# Changes to a nanobody against a DUF469 family protein

A tryptophan in a loop near the C-terminus is the landmark of this site on the target, a DUF469 family protein from Methylophilaceae. The binder is a 115-residue nanobody. All structures and binding effects described here come from computation, and none has been measured.

Target sequence: MEMSKSRSRRLRKKLHLDEFRELGFRLTLSWPRHPDEDTQDMLMEAWLDEVILPRRLAYAGWIDGGLIYRAYRGSADQADRQAVSAWWQQRDAGCLVVLSELVDIWHS

Starting nanobody: EVQLVESGGGLVQTGDSLRLSCAASGSKRFIGLFAWFRQAPGKQRELVARVHFRGIAVYADFAKVRFTISRDTAKQTVYLQMSSLRPEDTAVYYCAVIFGIGLYWGQGTQVTVSS

Folding the sequences together gives this model.
């Protein structure tokens, strides 16, 4: 019914393999000096509410970074990476922001 | 840094229900992605369900109808409610959590469903 279902056996094999694969990306925040606990709570809440949750993403980590992935079945993409990067750059929070490439969230 | 303790496994009969629990210990200032996996003898470990910090869950197709994953954020505990159990659900069930760059696994709890 979907385009992938009308495709070759190769696509069906890929879909079977991809059924349990989920791509996300890692955020690293390098702080010269960590914010105090109240500021950490405020930053994490604001970030989750303003970019993560509206994009149907999720986060596993804290103030030094963590994994960003889809809240529902599926994979994060380059637009998600750009939105996360933009939010932290606009914040001017005083940390270095680094994003990984897309990676399988359940394999190291 | 994070340690997981599973419980609730055991021997049950076809059609029974069973609730697995997984308690995480660690810093209260973490947001984790919790999951249950299972592995039957001679098979690959497979995802059963995962739940993020606000309670949104994703299920494998075999689990969508009969299993429910939930969490208690205050206790950092995740549950897997299994109903209408079948012999093919027999497996070691593993709790897992992603926190930051780490992926942590519990030791597993055996679930055996007899006919």
């Amino acid at each position: 019914m979907e385009m992938s279902k009308s495709r070759s056996r190769r696509l069906r094999k890929k879909l079977h393999l991809d059924e349990f694969r989920e791509l996300g990306f890692r955020l690293t925040l390098s702080w010269p000096r960590h914010p105090d606990e109240d500021t950490q709570d405020m930053l994490m809440e604001a970030w989750l509410d303003e970019v993560i949750l509206p994009r149907r993403l999720a986060y596993a980590g804290w103030i030094d970074g963590g994994l960003i992935y889809r809240a529902y079945r599926g994979s994060a993409d380059q637009a998600d990476r750009q939105a996360v990067s933009a939010w932290w750059q606009q914040r001017d929070a005083g940390c270095l922001v680094v994003l990984s490439e897309l990676v399988d969230i359940w394999h190291s | 840094e994070v340690q997981l303790v599973e419980s609730g496994g055991g021997l049950v009969q076809t059609g029974d229900s069973l609730r697995l629990s997984c308690a995480a210990s660690g810093s209260k200032r973490f947001i984790g992605l919790f999951a249950w996996f299972r592995q039957a003898p001679g098979k690959q470990r497979e995802l059963v369900a995962r739940v993020h910090f606000r309670g949104i869950a994703v299920y494998a197709d075999f689990a969508k109808v009969r299993f429910t994953i939930s969490r208690d954020t205050a206790k950092q505990t995740v549950y897997l409610q299994m109903s209408s159990l079948r012999p093919e659900d027999t497996a070691v069930y593993y709790c897992a959590v992603i926190f930051g760059i780490g992926l942590y696994w519990g030791q597993g709890t055996q679930v055996t469903v007899s006919s």

Residues are numbered sequentially along each chain, not by an antibody scheme. At the start, that tryptophan, target W106, meets binder L33, A35, F37, R50, I98 and L103. The binder's CDR2 follows the target from Y69 to R73, while CDR1 and CDR3 form backbone hydrogen bonds with target G61 and A60, respectively. Each step makes one change to the reference, meaning the best design so far.

## I98L

Predicted affinity after I98L stands below that of the reference. In CDR3, I98 rests against target L67 and W106, whereas the leucine variant cannot be placed reliably on the target. Both side chains are hydrophobic and equal in size, so the position of the branch probably matters.

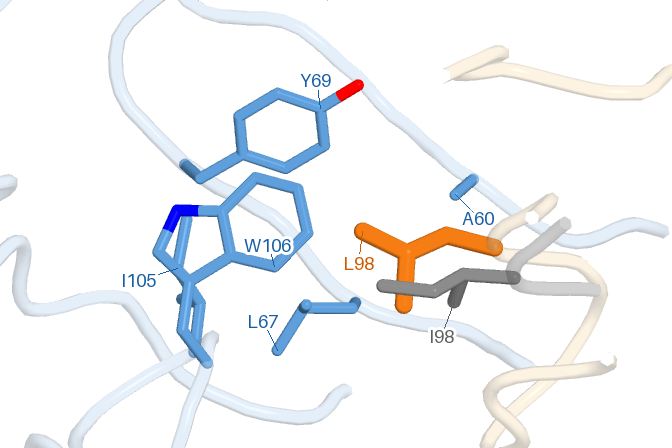
I98L, with the old side chain in gray, the new one in orange and target residues, including L67 and W106, in blue. In every panel, a dashed line is a polar contact in that particular model; the text counts only contacts that most of the models share.

## L33D

By the model's reckoning, the L33D variant is a weaker binder than the reference. L33 in CDR1 lies against the rings of target Y69 and W106. No dependable complex emerges with aspartate, which is plausibly too short and too costly to strip of water for this aromatic surface.

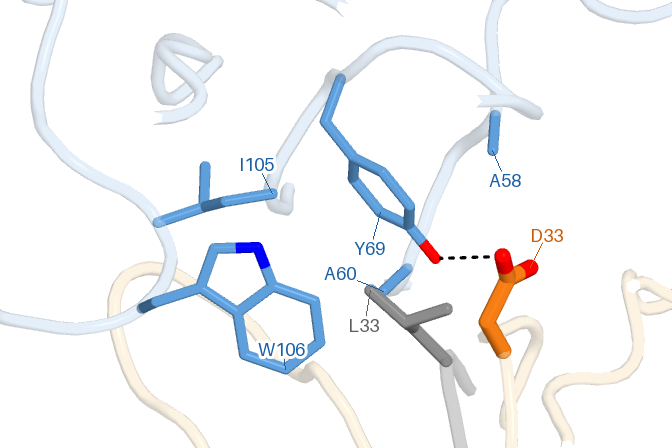
L33D beside target A58, Y69 and W106.

## L33Y

With L33Y on the binder, predicted binding goes down against the reference. Tyrosine could in principle stack on target Y69 or W106, the leucine's partners, but the variant's placement is uncertain. A large, rigid ring may not fit the space that leucine occupies.

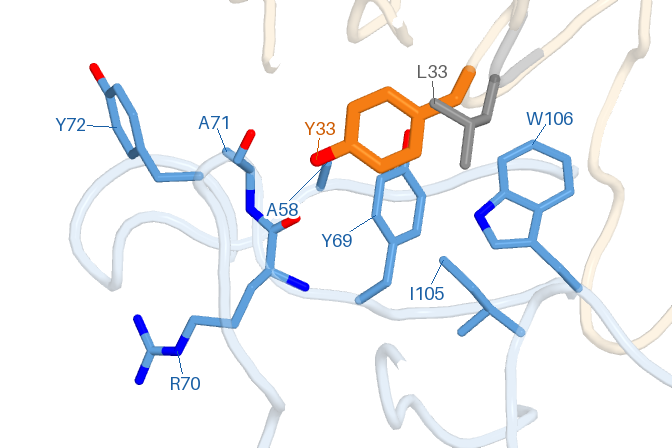
L33Y laid onto the reference pose, near target Y69, A71 and W106.

## R50N

For binding to the target, R50N is predicted to be detrimental. R50 in CDR2 forms a salt bridge with target E22, hydrogen-bonds to the backbone of target R70 and Y72, and leans on target Y69 and W106. The variant has no trustworthy pose, but a short, neutral asparagine is unlikely to span those partners.

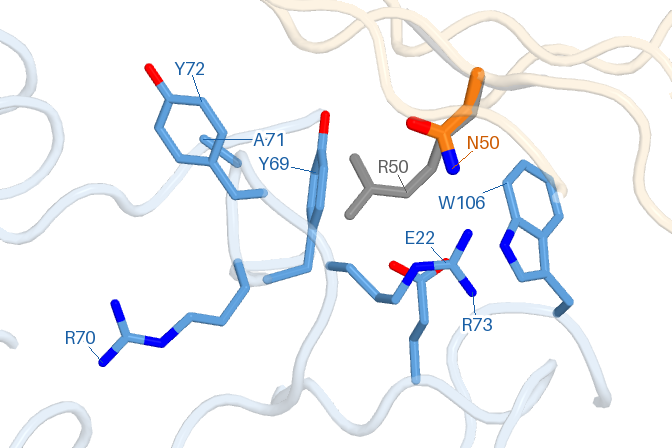
R50N overlaid on the reference pose, with target E22, R70, Y72 and W106.

## V58A

Relative to the reference, V58A is likely detrimental to binding, according to the model. V58 in CDR2 sits against target Y72 and R73. Alanine presumably gives up some of that nonpolar contact, although its own contacts cannot be established.

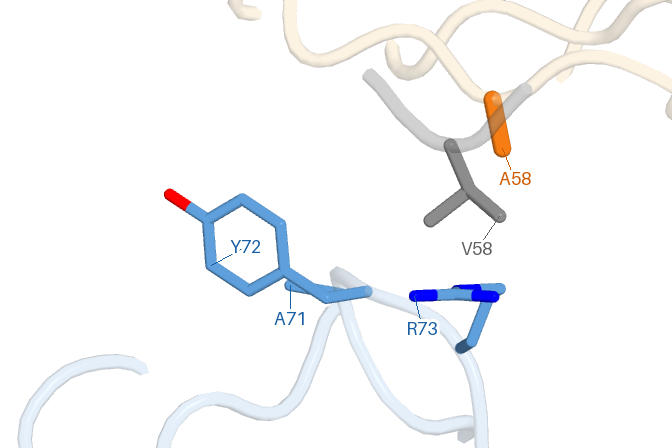
V58A next to target A71, Y72 and R73.

## Y59N

Relative to the reference, Y59N weakens the modelled association with the target. Binder Y59, in CDR2, hydrogen-bonds to target R73 through its backbone, and the variant yields no clear binding geometry. Asparagine has the same backbone atoms, so that contact does not explain the loss.

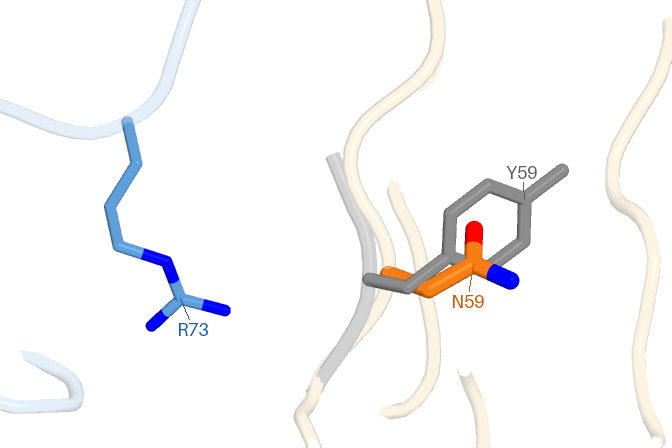
Binder Y59N superimposed on the reference pose, with target R73.

## G32Y

Computed affinity after G32Y falls below that of the reference. G32 in CDR1 only grazes target A60, and how the tyrosine variant would sit is unresolved. The ring may crowd the interface, or the loop may need a backbone shape that glycine adopts more easily.

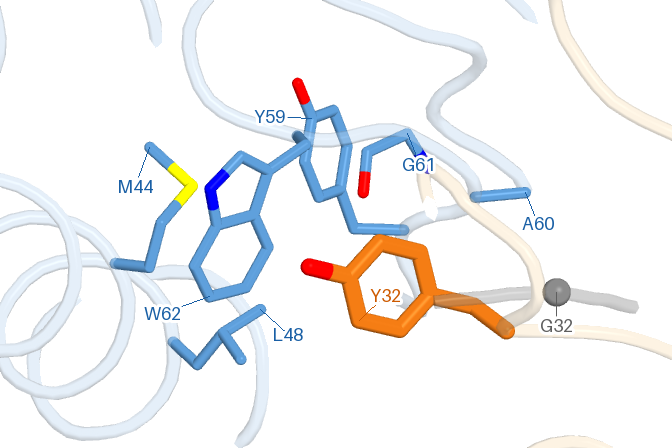
G32Y laid onto the reference pose, among target M44, L48, A60 and W62.

## F99Q

The model rates the F99Q variant a weaker binder than the reference. F99 in CDR3 covers target G61, where the absence of a side chain leaves the strand's backbone accessible. The glutamine variant finds no convincing pose, perhaps because a flexible polar chain covers such a flat patch less well than a ring.

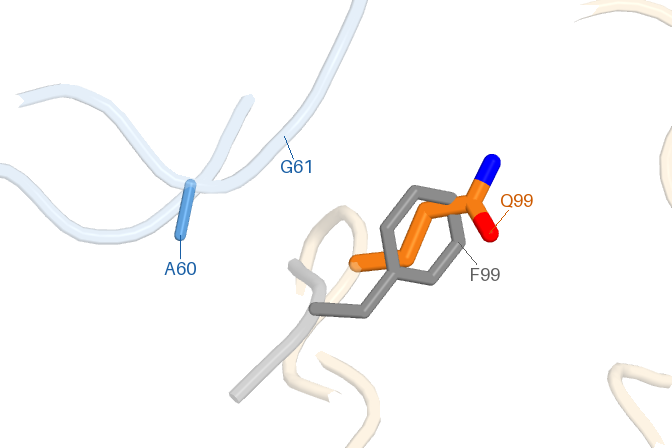
F99Q beside target A60 and G61.

## I101L

I101L on the binder brings predicted binding down from the reference. I101 in CDR3 makes only glancing contact with target R26, and the leucine variant cannot be positioned with confidence. These contacts do not account for the result.

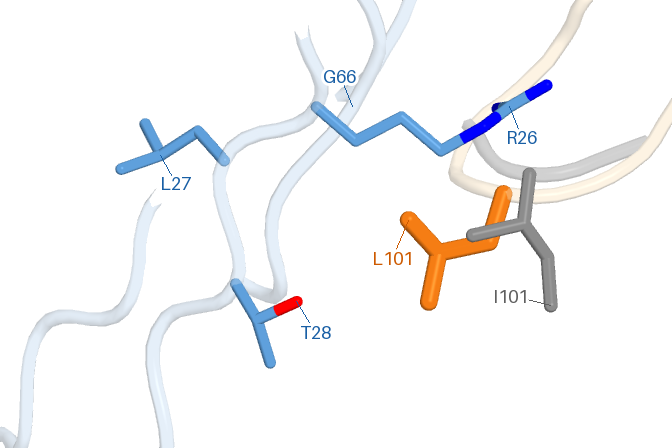
I101L near target R26, L27, T28 and G66.

## G100M

For target binding, G100M is computed to be detrimental. G100 in CDR3 shares a main-chain hydrogen bond with target A60. No reliable structure is available for the methionine variant, but a side chain may be awkward where the backbones approach so closely.

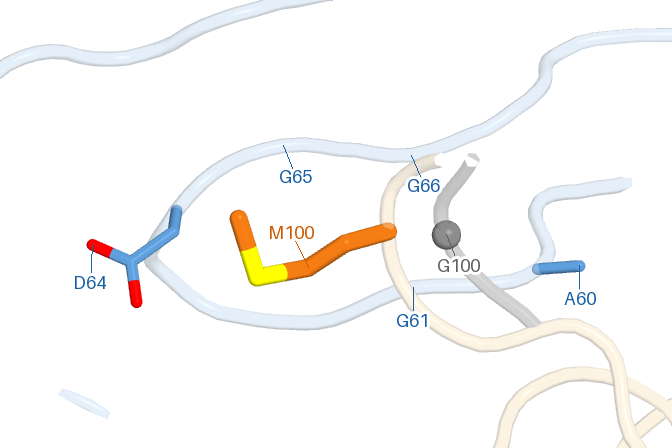
G100M with target A60, G61, D64 and G65.

## G100I

G100I is expected to harm binding relative to the reference. Whether the backbone bond to target A60 survives is unknown, since the complex is poorly defined. Isoleucine branches next to the main chain and could restrict a conformation that glycine allows.

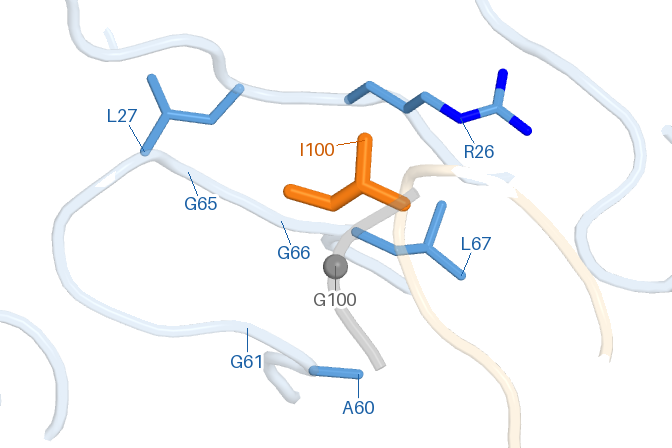
G100I overlaid on the reference pose, near target R26, A60, G61 and L67.

## R50K

Compared with the reference, R50K loosens the predicted association, and the variant's contacts remain uncertain. Lysine keeps a positive charge to offer target E22, but lacks the flat guanidinium group that suits hydrogen bonding to the backbone of target R70 and Y72. Together with R50N, this suggests that arginine's reach and geometry matter beyond its charge. The starting design is still the reference.

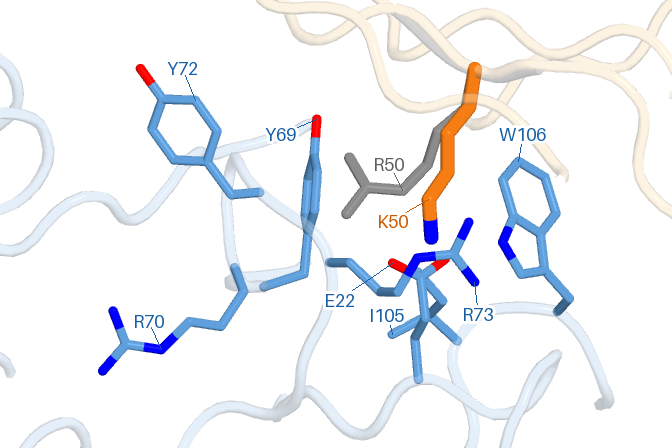
R50K superimposed on the reference pose, with target E22, R70, Y72 and W106.

## I101F

Predicted affinity after I101F stands above that of the reference, and the change is carried forward. Where isoleucine merely brushes target R26, phenylalanine lies against target T28, D64 and G65. A broad ring probably covers this patch of small residues in a way that neither isoleucine nor leucine can.

The rest of the interface adjusts. Binder L47 gains contact with target W106 and binder F99 with target W62, while binder L33, I98 and L103 lose their packing against W106.

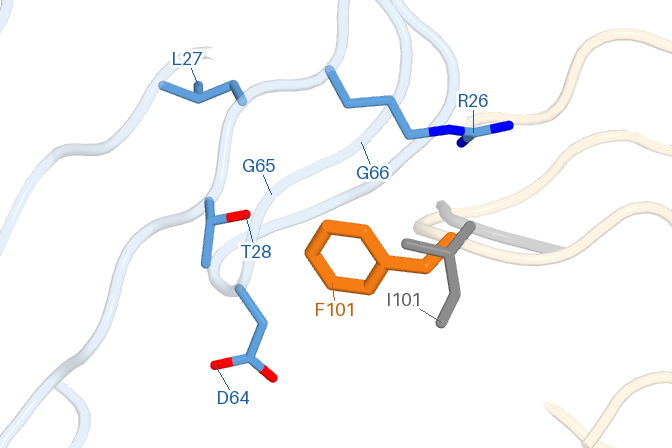
I101F beside target R26, T28, D64 and G65.

## H52D

By the model's reckoning, the H52D variant is a far stronger binder than the reference. It becomes the new reference, with F101 retained. In CDR2, histidine touches target A58, Y69 and A71, and aspartate keeps only A58 and Y69.

Elsewhere, binder L33 and I98 return to target W106, and binder R54 gains a hydrogen bond to the backbone of target L57 while losing a salt bridge with target D49. Binder F53 parts from target L48, and binder F99 from target W62. Since the aspartate makes no salt bridge with the target, the benefit may be indirect, with a smaller residue letting the loops settle better.

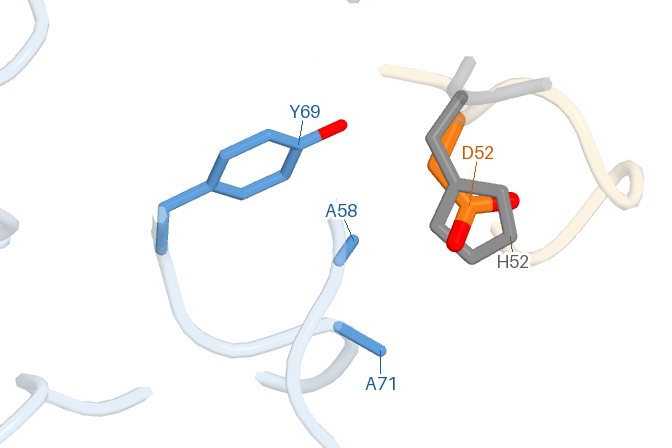
H52D with target A58, Y69 and A71.

## L103A

With L103A on the binder, predicted binding drops far below the reference. L103 in CDR3 contacts target W106 in the modelled reference, whereas alanine makes no lasting contact with the target. Salt bridges from binder R29 to target E37 and from binder D61 to target K13 also disappear, though the backbone of binder G100 gains a hydrogen bond to target R26. The leucine likely helps enclose the tryptophan and steady the wider interface.

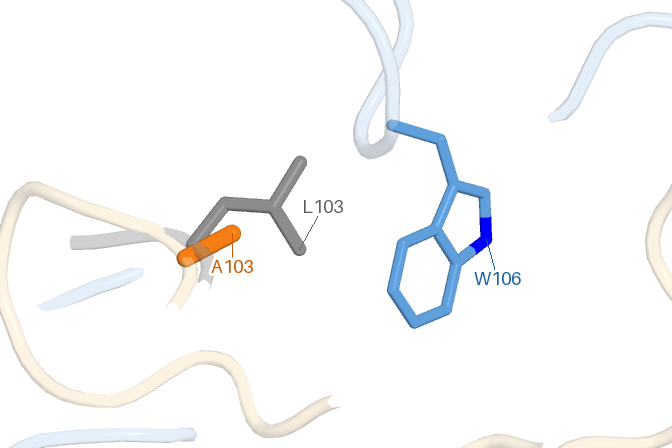
L103A next to target W106.

## L33I

For binding to the target, L33I is predicted to be strongly detrimental. Leucine contacts target Y69 and W106, while the isoleucine variant gives no credible pose. With aspartate, tyrosine and now an isomer all disfavored, the position appears to need leucine's particular shape as well as its hydrophobicity.

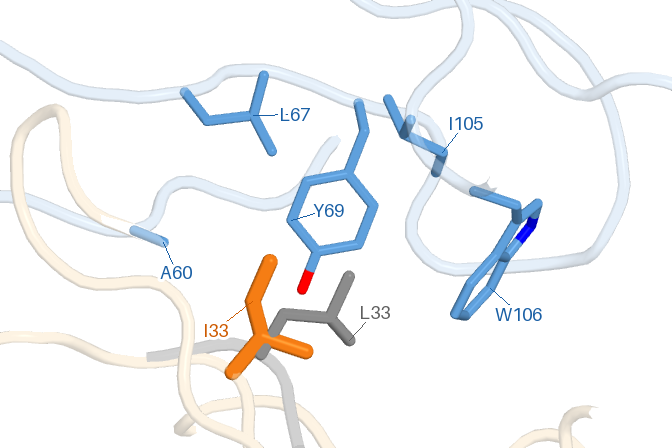
L33I among target L67, Y69, I105 and W106.

## G100Q

In the model, G100Q is likely detrimental to binding relative to the reference. Glutamine keeps the main-chain bond with target A60, adds a backbone hydrogen bond to target R26 and touches target G61. Binder R29 also gains packing against target E37. The added contacts do not explain the decline, but strain on replacing glycine would fit this result and those for methionine and isoleucine.

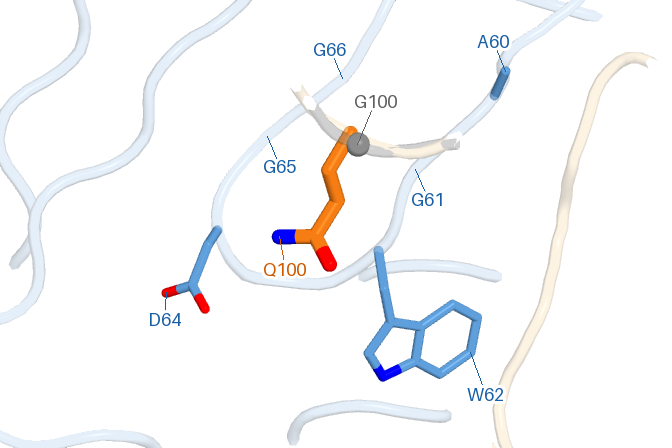
G100Q near target A60, G61, W62 and G65.

## F99Y

Relative to the reference, F99Y leaves the predicted association about the same, so F99 stays. Tyrosine covers target G61 just as phenylalanine does, and binder L47 picks up a contact with target H16. Set beside F99Q, this suggests that the ring is the useful feature and the hydroxyl is tolerated.

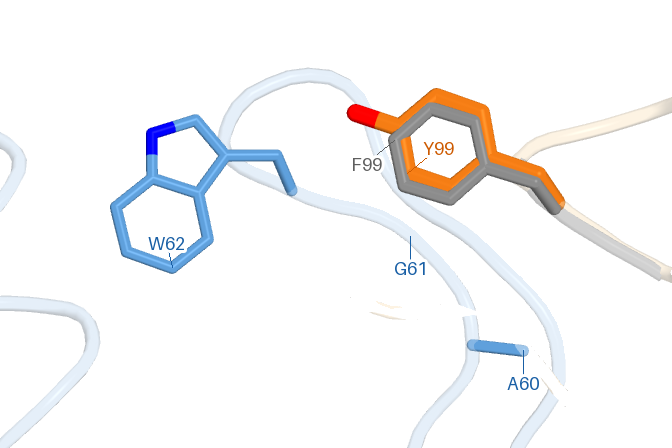
F99Y beside target A60, G61 and W62.

## R29V

Computed affinity after R29V rises above that of the reference, and the change is kept. R29 in CDR1 forms salt bridges with target E37 and D41 and rests on target W62. Valine has no persistent target contact, and binder K28 takes up packing against W62.

Binder I31 also loses its backbone bond with target G61, binder D52 its contact with target A58, and binder D61 its salt bridge with target K13. The contacts offer little explanation for the gain. Exposed salt bridges often barely repay the cost of shedding water, and the loop may sit more comfortably without them.

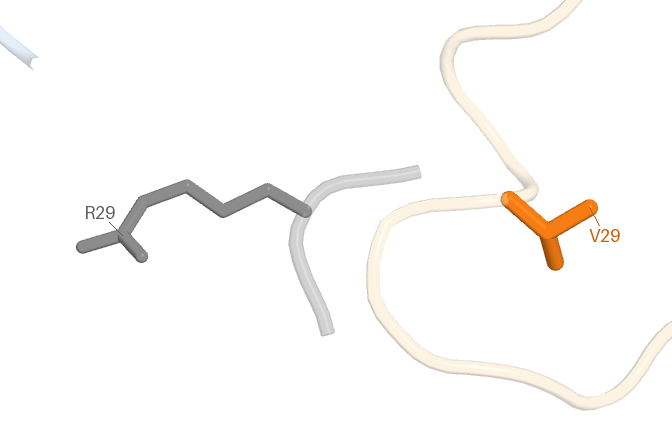
R29V with the old binder laid onto the new pose, and no target residue close enough to be drawn.

## I101F, H52D and R29V together

The best design overall carries I101F, H52D and R29V. It is predicted to bind far better than the starting nanobody, and its interface is modelled with confidence.

Final nanobody: EVQLVESGGGLVQTGDSLRLSCAASGSKVFIGLFAWFRQAPGKQRELVARVDFRGIAVYADFAKVRFTISRDTAKQTVYLQMSSLRPEDTAVYYCAVIFGFGLYWGQGTQVTVSS

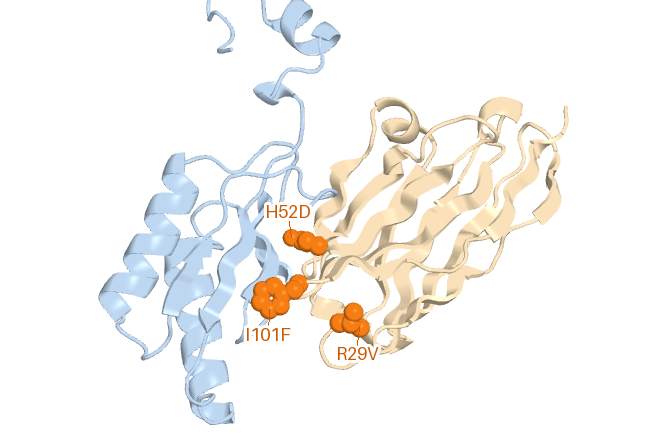
The whole final complex, with the target in pale blue, the binder in pale orange and binder side chains V29, D52 and F101 as orange spheres.

## What this target wants from a binder

The predictions favor a closely fitted hydrophobic surround for target W106, supplied by binder L33, A35, F37, L47, I98 and L103. Leucine is preferred at 33 and 103, and isoleucine at 98. In CDR2 they favor arginine at 50 for target E22 and the nearby backbone, valine at 58 against target Y72 and R73, and tyrosine at 59. Aspartate at 52, beside target Y69, gives the largest predicted gain.

In CDR3, aromatic rings appear to suit the target's glycine-rich stretch: phenylalanine or tyrosine at 99 over target G61, and phenylalanine at 101 over target T28, D64 and G65. Between them, binder G100 bonds to the backbone of target A60. In CDR1, valine is favored over arginine at 29, leaving binder K28 and I31 to cover target W62.

The predictions argue against replacing binder G32 or G100 with bulky residues, trimming V58 or L103 to alanine, and giving up the ring at 99. They also disfavor the seemingly conservative L33I, I98L, I101L and R50K, so matching size or charge alone is not expected to preserve binding at those positions.